# Fitting a minibinder to a bacterial metallo-endopeptidase

How does a helical protein grip a surface where greasy side chains sit among charges and exposed backbone? Covering the greasy parts is favorable, but polar groups stripped of water need new partners. That was the problem posed by this site on a bacterial ImmA/IrrE family metallo-endopeptidase.

The target sequence: MTRAQRRGAALRRKLGLSGRVDAEEVANIMGYRVERLPLVKQKEIEVDGIICVADSLGPEDSRWYIAHSLGHKVMHPGNQLWVYRNTLLGYRHEREAQDFAHTLLTDAGEAVREGLTRSLEVADYFGVPEEFLRLQAPLDIHGVYGAAE

The starting minibinder, 94 residues long: MSKEQKEALKYLEKAEKLVKRREENGFSSKDQKKIKKALKKLRKAVEKINPQLVELVEELFVILLSDSDNKEFVKRMSAALAAVRRFIIEQKNQ

A model of the two together, with the target as the first chain:
């Protein structure tokens, strides 16, 4: 597991989270507010401790983007993302935020215990977009390597 | 409230007034130029306060250029302007 994945999993354990995570509640516990705004260009913007998500997002996308924003705050404290856009550091920061969100919102061992074997079933159980599971094969119970790619 | 915050709120108020006029009469090309000018000044002013607010102002430009009817435009733009106003007022002094 990457450092970001360990941090997301640790937060999931610390808060006793299971199943579909209430990402807004997690944000609130971490000192953030979540607001829905008529964003068109961006899916999510964080300003001064407020995570703004596009009001067009469904519940699964909203959950993901809130967790993703929290990943940035945990892994990359400060307002430096706009400085690093389109750089190697910026791409690493995005990957770390994704890794954090993935392990905050999902757990491979839990999916096994729930008898979930298909990605659509897993996505539905955790309430996350299926496409994010395909990019991060977190449910490879016997092949640990696939989840990190 | 800082001088930069007061300046930003001045241009935001101009934009709000122009948006309300569309509800009554629709936008002329002159009205569209006026609100675009106010938003450009708002963008410059918020950049001095907090560069992250620029991203919120950019969303206002996207709404301005949208193909919405007058009622939908006023609803969306007014909500977005109200959000930007709150963020400007709540800026922390550094």
């Amino acid at each position: 597991m990457t450092r970001a994945q360990r941090r997301g999993a640790a937060l999931r354990r610390k808060l006793g989270l299971s199943g579909r995570v209430d990402a807004e509640e997690v944000a609130n516990i971490m000192g953030y507010r979540v607001e829905r705004l008529p964003l068109v260009k961006q899916k999510e913007i964080e300003v001064d401790g407020i995570i703004c998500v596009a009001d067009s997002l469904g519940p699964e996308d909203s959950r993901w983007y809130i967790a993703h924003s929290l990943g940035h705050k945990v892994m990359h404290p400060g307002n430096q993302l706009w400085v690093y856009r389109n750089t190697l550091l910026g791409y690493r920061h995005e990957r770390e935020a994704q890794d954090f969100a993935h392990t905050l919102l999902t757990d491979a061992g839990e999916a096994v215990r729930e008898g979930l074997t298909r990605s659509l079933e897993v996505a539905d159980y955790f309430g996350v977009p299926e496409e994010f599971l395909r990019l991060q094969a977190p449910l490879d119970i016997h092949g640990v390597y696939g989840a990190a790619e | 409230m800082s001088k930069e915050q007061k300046e930003a709120l001045k241009y935001l108020e101009k934009a709000e007034k122009l948006v309300k006029r569309r509800e009554e009469n629709g936008f002329s090309s002159k009205d569209q130029k006026k609100i675009k000018k106010a938003l450009k000044k708002l963008r410059k002013a918020v950049e001095k306060i907090n560069p992250q607010l620029v991203e919120l102002v950019e969303e206002l430009f996207v709404i301005l250029l949208s193909d919405s009817d007058n009622k939908e435009f006023v609803k969306r733009m007014s909500a977005a302007l109200a959000a930007v106003r709150r963020f400007i007022i709540e800026q922390k002094n550094q």

The binder met the target mainly through its third and fourth helices. All structures and binding effects described here were computed, and none was measured in a laboratory.

## 1. Ala79 to Ile

For the Ala79 to Ile design, predicted affinity rose above that of the starting binder. In the binder's fourth helix, alanine had only grazed the target's Pro38. The larger isoleucine rested against that ring, plausibly burying more nonpolar surface, and binder Leu53 also gained contact with target Val47. The substitution was kept.

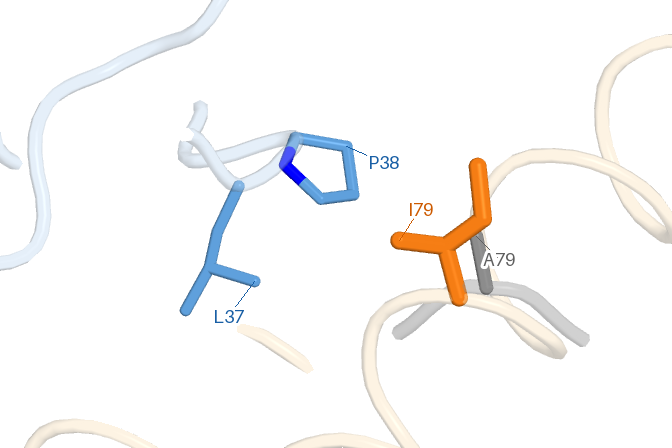
Ala79 to Ile, with the old side chain gray, the new one orange, and target Leu37 and Pro38 blue. These views use one predicted model apiece and draw its polar contacts as dashes; the text goes by what most predictions agree on, which may be fewer bonds.

## 2. Pro51 to Leu

With Pro51 changed to Leu, the modelled interaction was reinforced. Both residues, at the start of the binder's third helix, lay against the target's Trp82. The partner was unchanged, so perhaps the more flexible leucine simply fitted the aromatic ring better. Leu51 was carried forward.

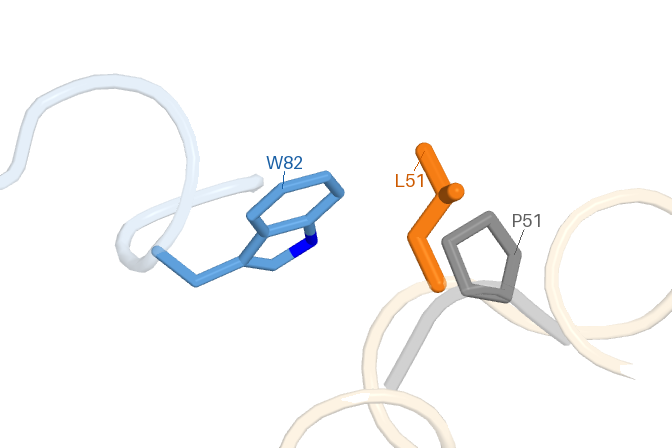
Pro51 to Leu beside target Trp82.

## 3. Glu59 to Ser and Ile79 to Tyr

The predicted consequence of Glu59 to Ser with Ile79 to Tyr was greatly weakened binding, and no reliable complex emerged. In the third helix, Glu59 had hydrogen-bonded to the backbone of the target loop at Val40, Lys41 and Gln42. Serine may have been too short to reach it, or tyrosine too bulky beside target Pro38. Both were dropped.

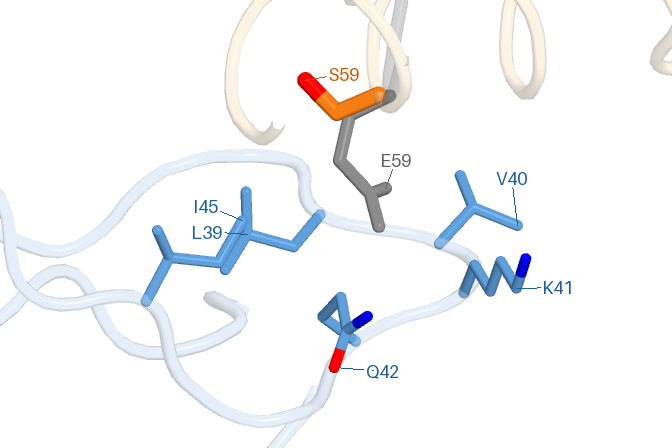
Glu59 to Ser, laid onto the earlier design's pose, near target Val40, Lys41 and Gln42.

## 4. Asn50 to Ser and Glu55 to Gln

The binder bearing Asn50 to Ser and Glu55 to Gln was predicted to stick less well than the best design so far. Binder position 50, in a loop, lost its hydrogen bond to target Asp48. In the third helix, Gln55 touched target Ile45 and Trp82 but lacked glutamate's salt bridge to Arg85. Binder Arg76 also lost its hydrogen bond to the backbone of target Pro38. Any of these losses could have mattered, and neither substitution stayed.

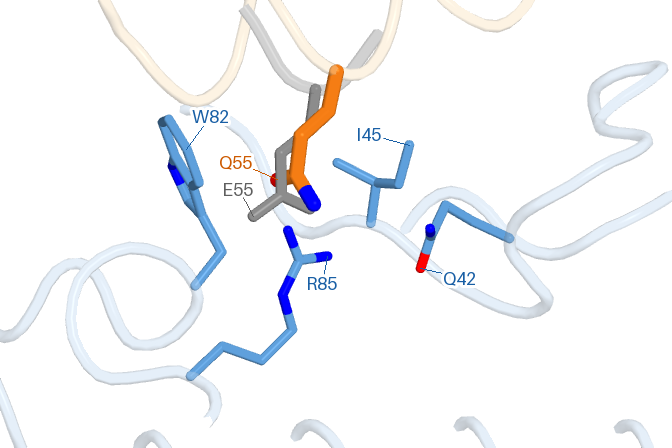
Glu55 to Gln among target Gln42, Ile45, Trp82 and Arg85.

## 5. Val62 to Ala

For the Val62 to Ala design, computed affinity rose. Alanine, in the third helix, kept valine's contacts with target Val40 and Lys41, while binder Glu59 now reached target Ile45. The smaller side chain may have let the helix settle more snugly against the loop. Ala62 was retained.

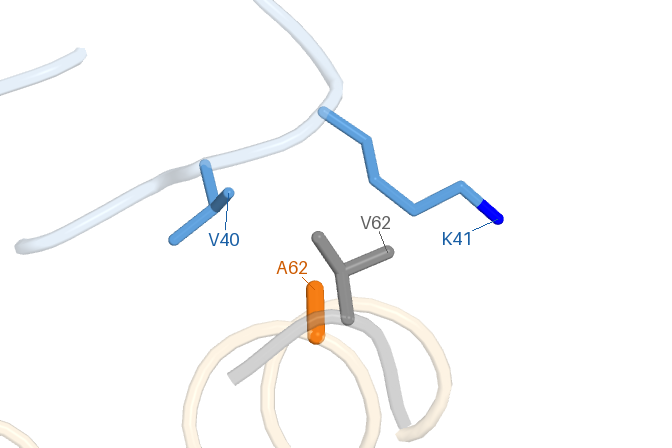
Val62 to Ala next to target Val40 and Lys41.

## 6. Glu55 to Leu

Changing Glu55 to Leu severely undermined the predicted interaction. In the best design so far, Glu55 leaned on target Ile45, by then without its salt bridge. Leucine might seem a natural partner for isoleucine, yet the binder could not be placed with confidence. The contacts did not explain this, and the design was set aside.

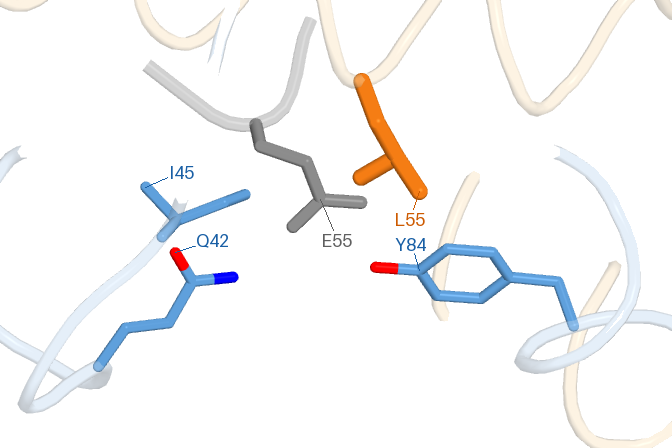
Glu55 to Leu near target Gln42, Ile45 and Tyr84.

## 7. Asn50 to Thr

The result of Asn50 to Thr was weaker predicted binding. The hydrogen bond to target Asp48 disappeared, as did the one from binder Gln52 to the backbone of target Glu46. Threonine, like serine before it, probably lacked the reach of asparagine's amide. Asn50 stayed.

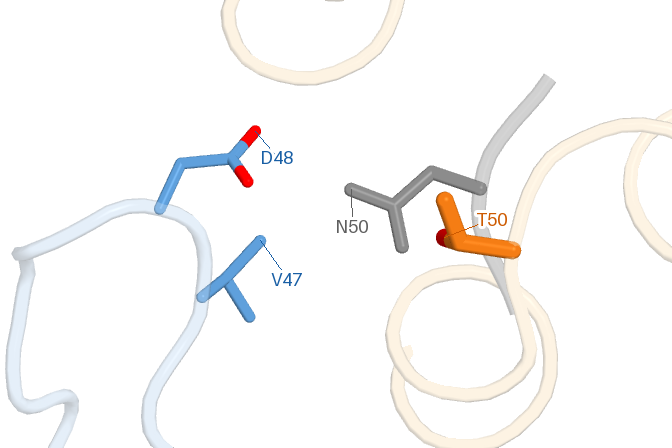
Asn50 to Thr beside target Val47 and Asp48.

## 8. Glu59 to Gln and Ile79 to Met

The binder carrying Glu59 to Gln and Ile79 to Met was expected to hold on far worse than the best design so far, and it found no convincing bound position. Glutamine has glutamate's length but lacks its charge, which probably suited the target loop's backbone NH groups. However, methionine also replaced the isoleucine against target Pro38, so the effects could not be separated. Neither was kept.

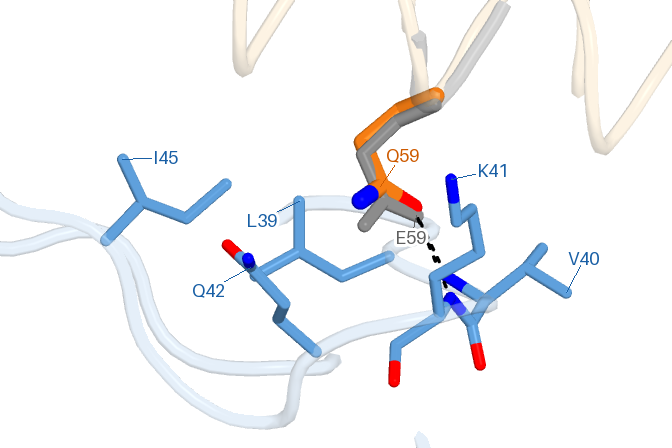
Glu59 to Gln by target Leu39, Val40, Lys41, Gln42 and Ile45.

## 9. Glu23 to Ala

For the Glu23 to Ala design, predicted affinity stayed about level. This position in the binder's first helix made no lasting contact with the target in either form, which probably explains the indifference. The substitution was not adopted.

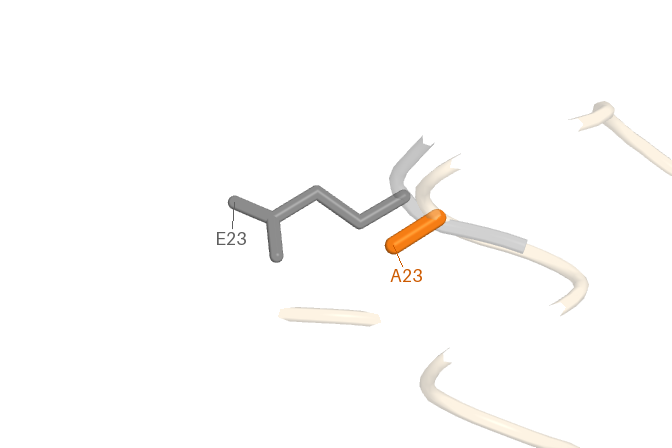
Glu23 to Ala, with no target residue close enough to draw.

## 10. Asp69 to Ser

Changing Asp69 to Ser left the modelled interaction essentially undisturbed. A binder loop lost a negative charge, but neither side chain engaged the target consistently. The best design so far remained as it was.

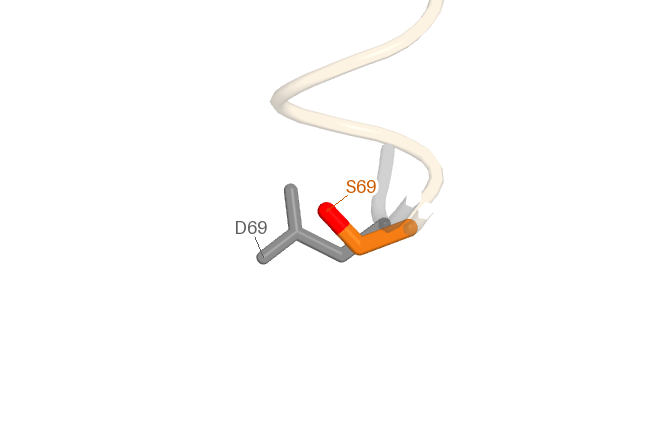
Asp69 to Ser, with no target residue near enough to show.

## 11. Glu55 to Leu and Asp69 to Ser

The consequence of combining Glu55 to Leu with Asp69 to Ser was stronger predicted binding, and both were carried forward. Where glutamate had touched target Ile45, Leu55 nestled against both Ile45 and Trp82, a plausible hydrophobic gain. Ser69 still had no regular partner on the target.

Now, remember that this same leucine alone had fared far worse, while the serine alone had made little difference. The gain belonged to the pair, and the contacts did not reveal why.

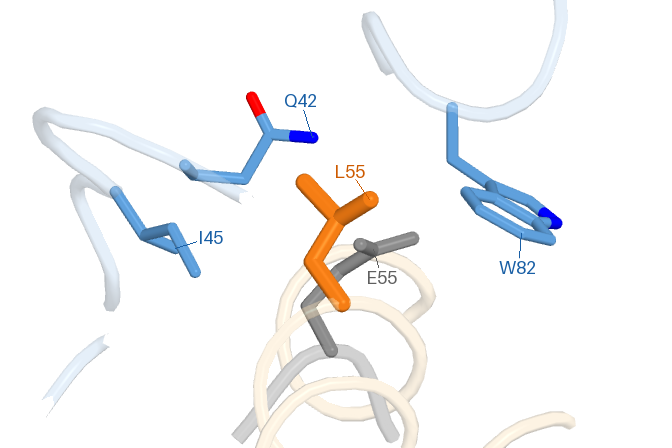
Glu55 to Leu among target Gln42, Ile45 and Trp82.

## 12. Gln52 to Asn

The binder bearing Gln52 to Asn was predicted to stick far worse than the best design so far, with no dependable docked arrangement. From the third helix, Gln52 had hydrogen-bonded to the backbone of target Glu46 and lain against Val47. Asparagine offers the same amide on a chain one carbon shorter, probably too short to reach that strand. Gln52 remained.

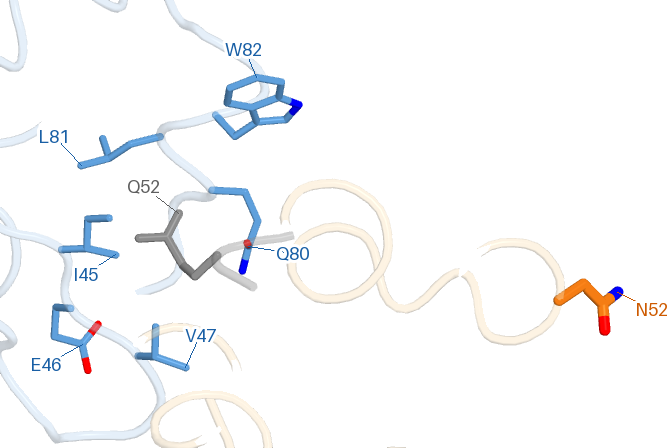
Gln52 to Asn, laid onto the earlier design's pose, near target Ile45, Glu46, Val47 and Trp82.

## 13. Ile63 to Pro

For the Ile63 to Pro design, computed affinity fell sharply, and no credible complex formed. Ile63 had only brushed target Pro38 and Val40, so lost contact seemed an unlikely cause. Proline lacks a backbone NH and may have distorted the third helix, one turn from binder Glu59. It was discarded.

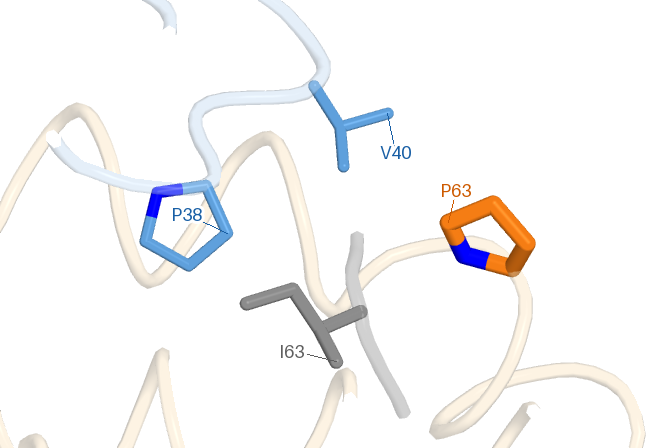
Ile63 to Pro, superimposed on the earlier design's pose, beside target Pro38 and Val40.

## 14. Leu55 to Glu and Ser78 to Ile

Together, Leu55 to Glu and Ser78 to Ile undermined the predicted interaction. Glutamate kept the contacts with target Ile45 and Trp82 and restored the salt bridge to Arg85. Position 78, in the binder's fourth helix, had no persistent target contact before or after. Putting a charge against nonpolar groups may have cost more than the bridge repaid, or Ile78 may have acted indirectly. Both were dropped.

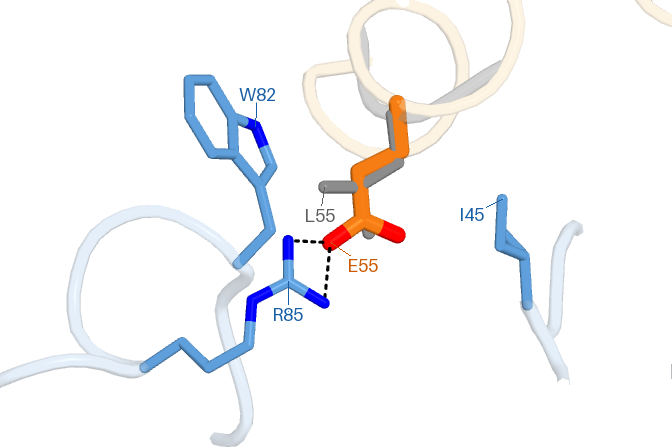
Leu55 to Glu among target Ile45, Trp82 and Arg85.

## 15. Glu59 to Arg

The result of Glu59 to Arg was much weaker predicted binding, with no trustworthy placement of the binder. Glutamate had fitted among target Leu39, Lys41 and Ile45 while hydrogen-bonding to the loop backbone. Arginine's side chain is longer, positive and a hydrogen-bond donor, so it presumably could not fill that role. Glu59 stayed.

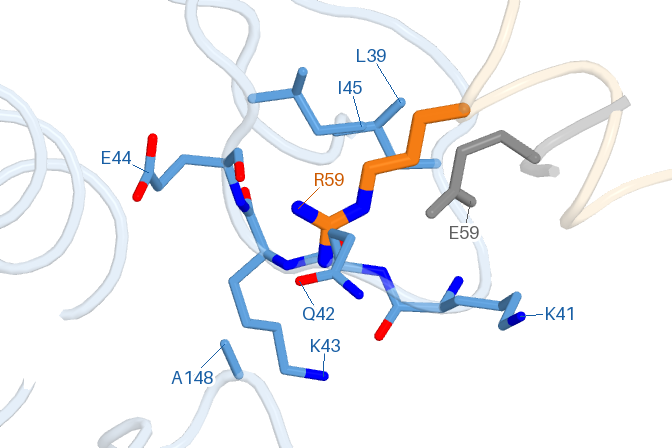
Glu59 to Arg, laid onto the earlier design's pose, near target Leu39, Lys41, Gln42 and Ile45.

## What this target asked of a binder

The best design overall was design 11, predicted to bind far better than the start, with a confidently modelled interface. It carried Pro51 to Leu, Glu55 to Leu, Val62 to Ala, Asp69 to Ser and Ala79 to Ile.

Its sequence: MSKEQKEALKYLEKAEKLVKRREENGFSSKDQKKIKKALKKLRKAVEKINLQLVLLVEELFAILLSDSSNKEFVKRMSIALAAVRRFIIEQKNQ

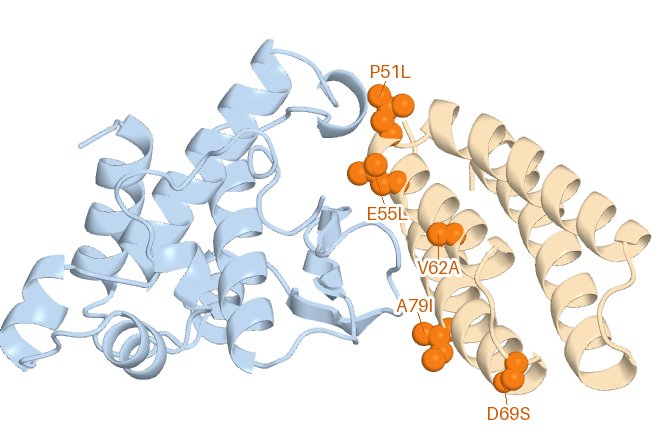
The final complex, with the target pale blue, the binder pale orange, and side chains that differ from the start as orange spheres.

So what did the predictions favor? They favored polar binder side chains of suitable reach: glutamate at 59 for the target backbone from Val40 to Gln42, glutamine at 52 for the backbone of Glu46, and asparagine at 50 for Asp48.

Around these, they favored nonpolar side chains sized to the space: isoleucine at 79 against target Pro38, a small alanine at 62 against Val40 and Lys41, and leucine at 51, which ended up beside Gln80. Leucine at 55, against target Ile45 and Trp82, helped only alongside serine at 69. Binder Phe87 covered target Val47, Ile50 and Cys52, and binder Arg86 paired with target Glu35, though neither was varied.

The predictions argued against shortening the side chains at binder positions 50 and 52, reversing the charge at 59, or putting proline at 63. This surface appeared to want its hydrogen bonds matched precisely, with hydrophobic packing fitted around them.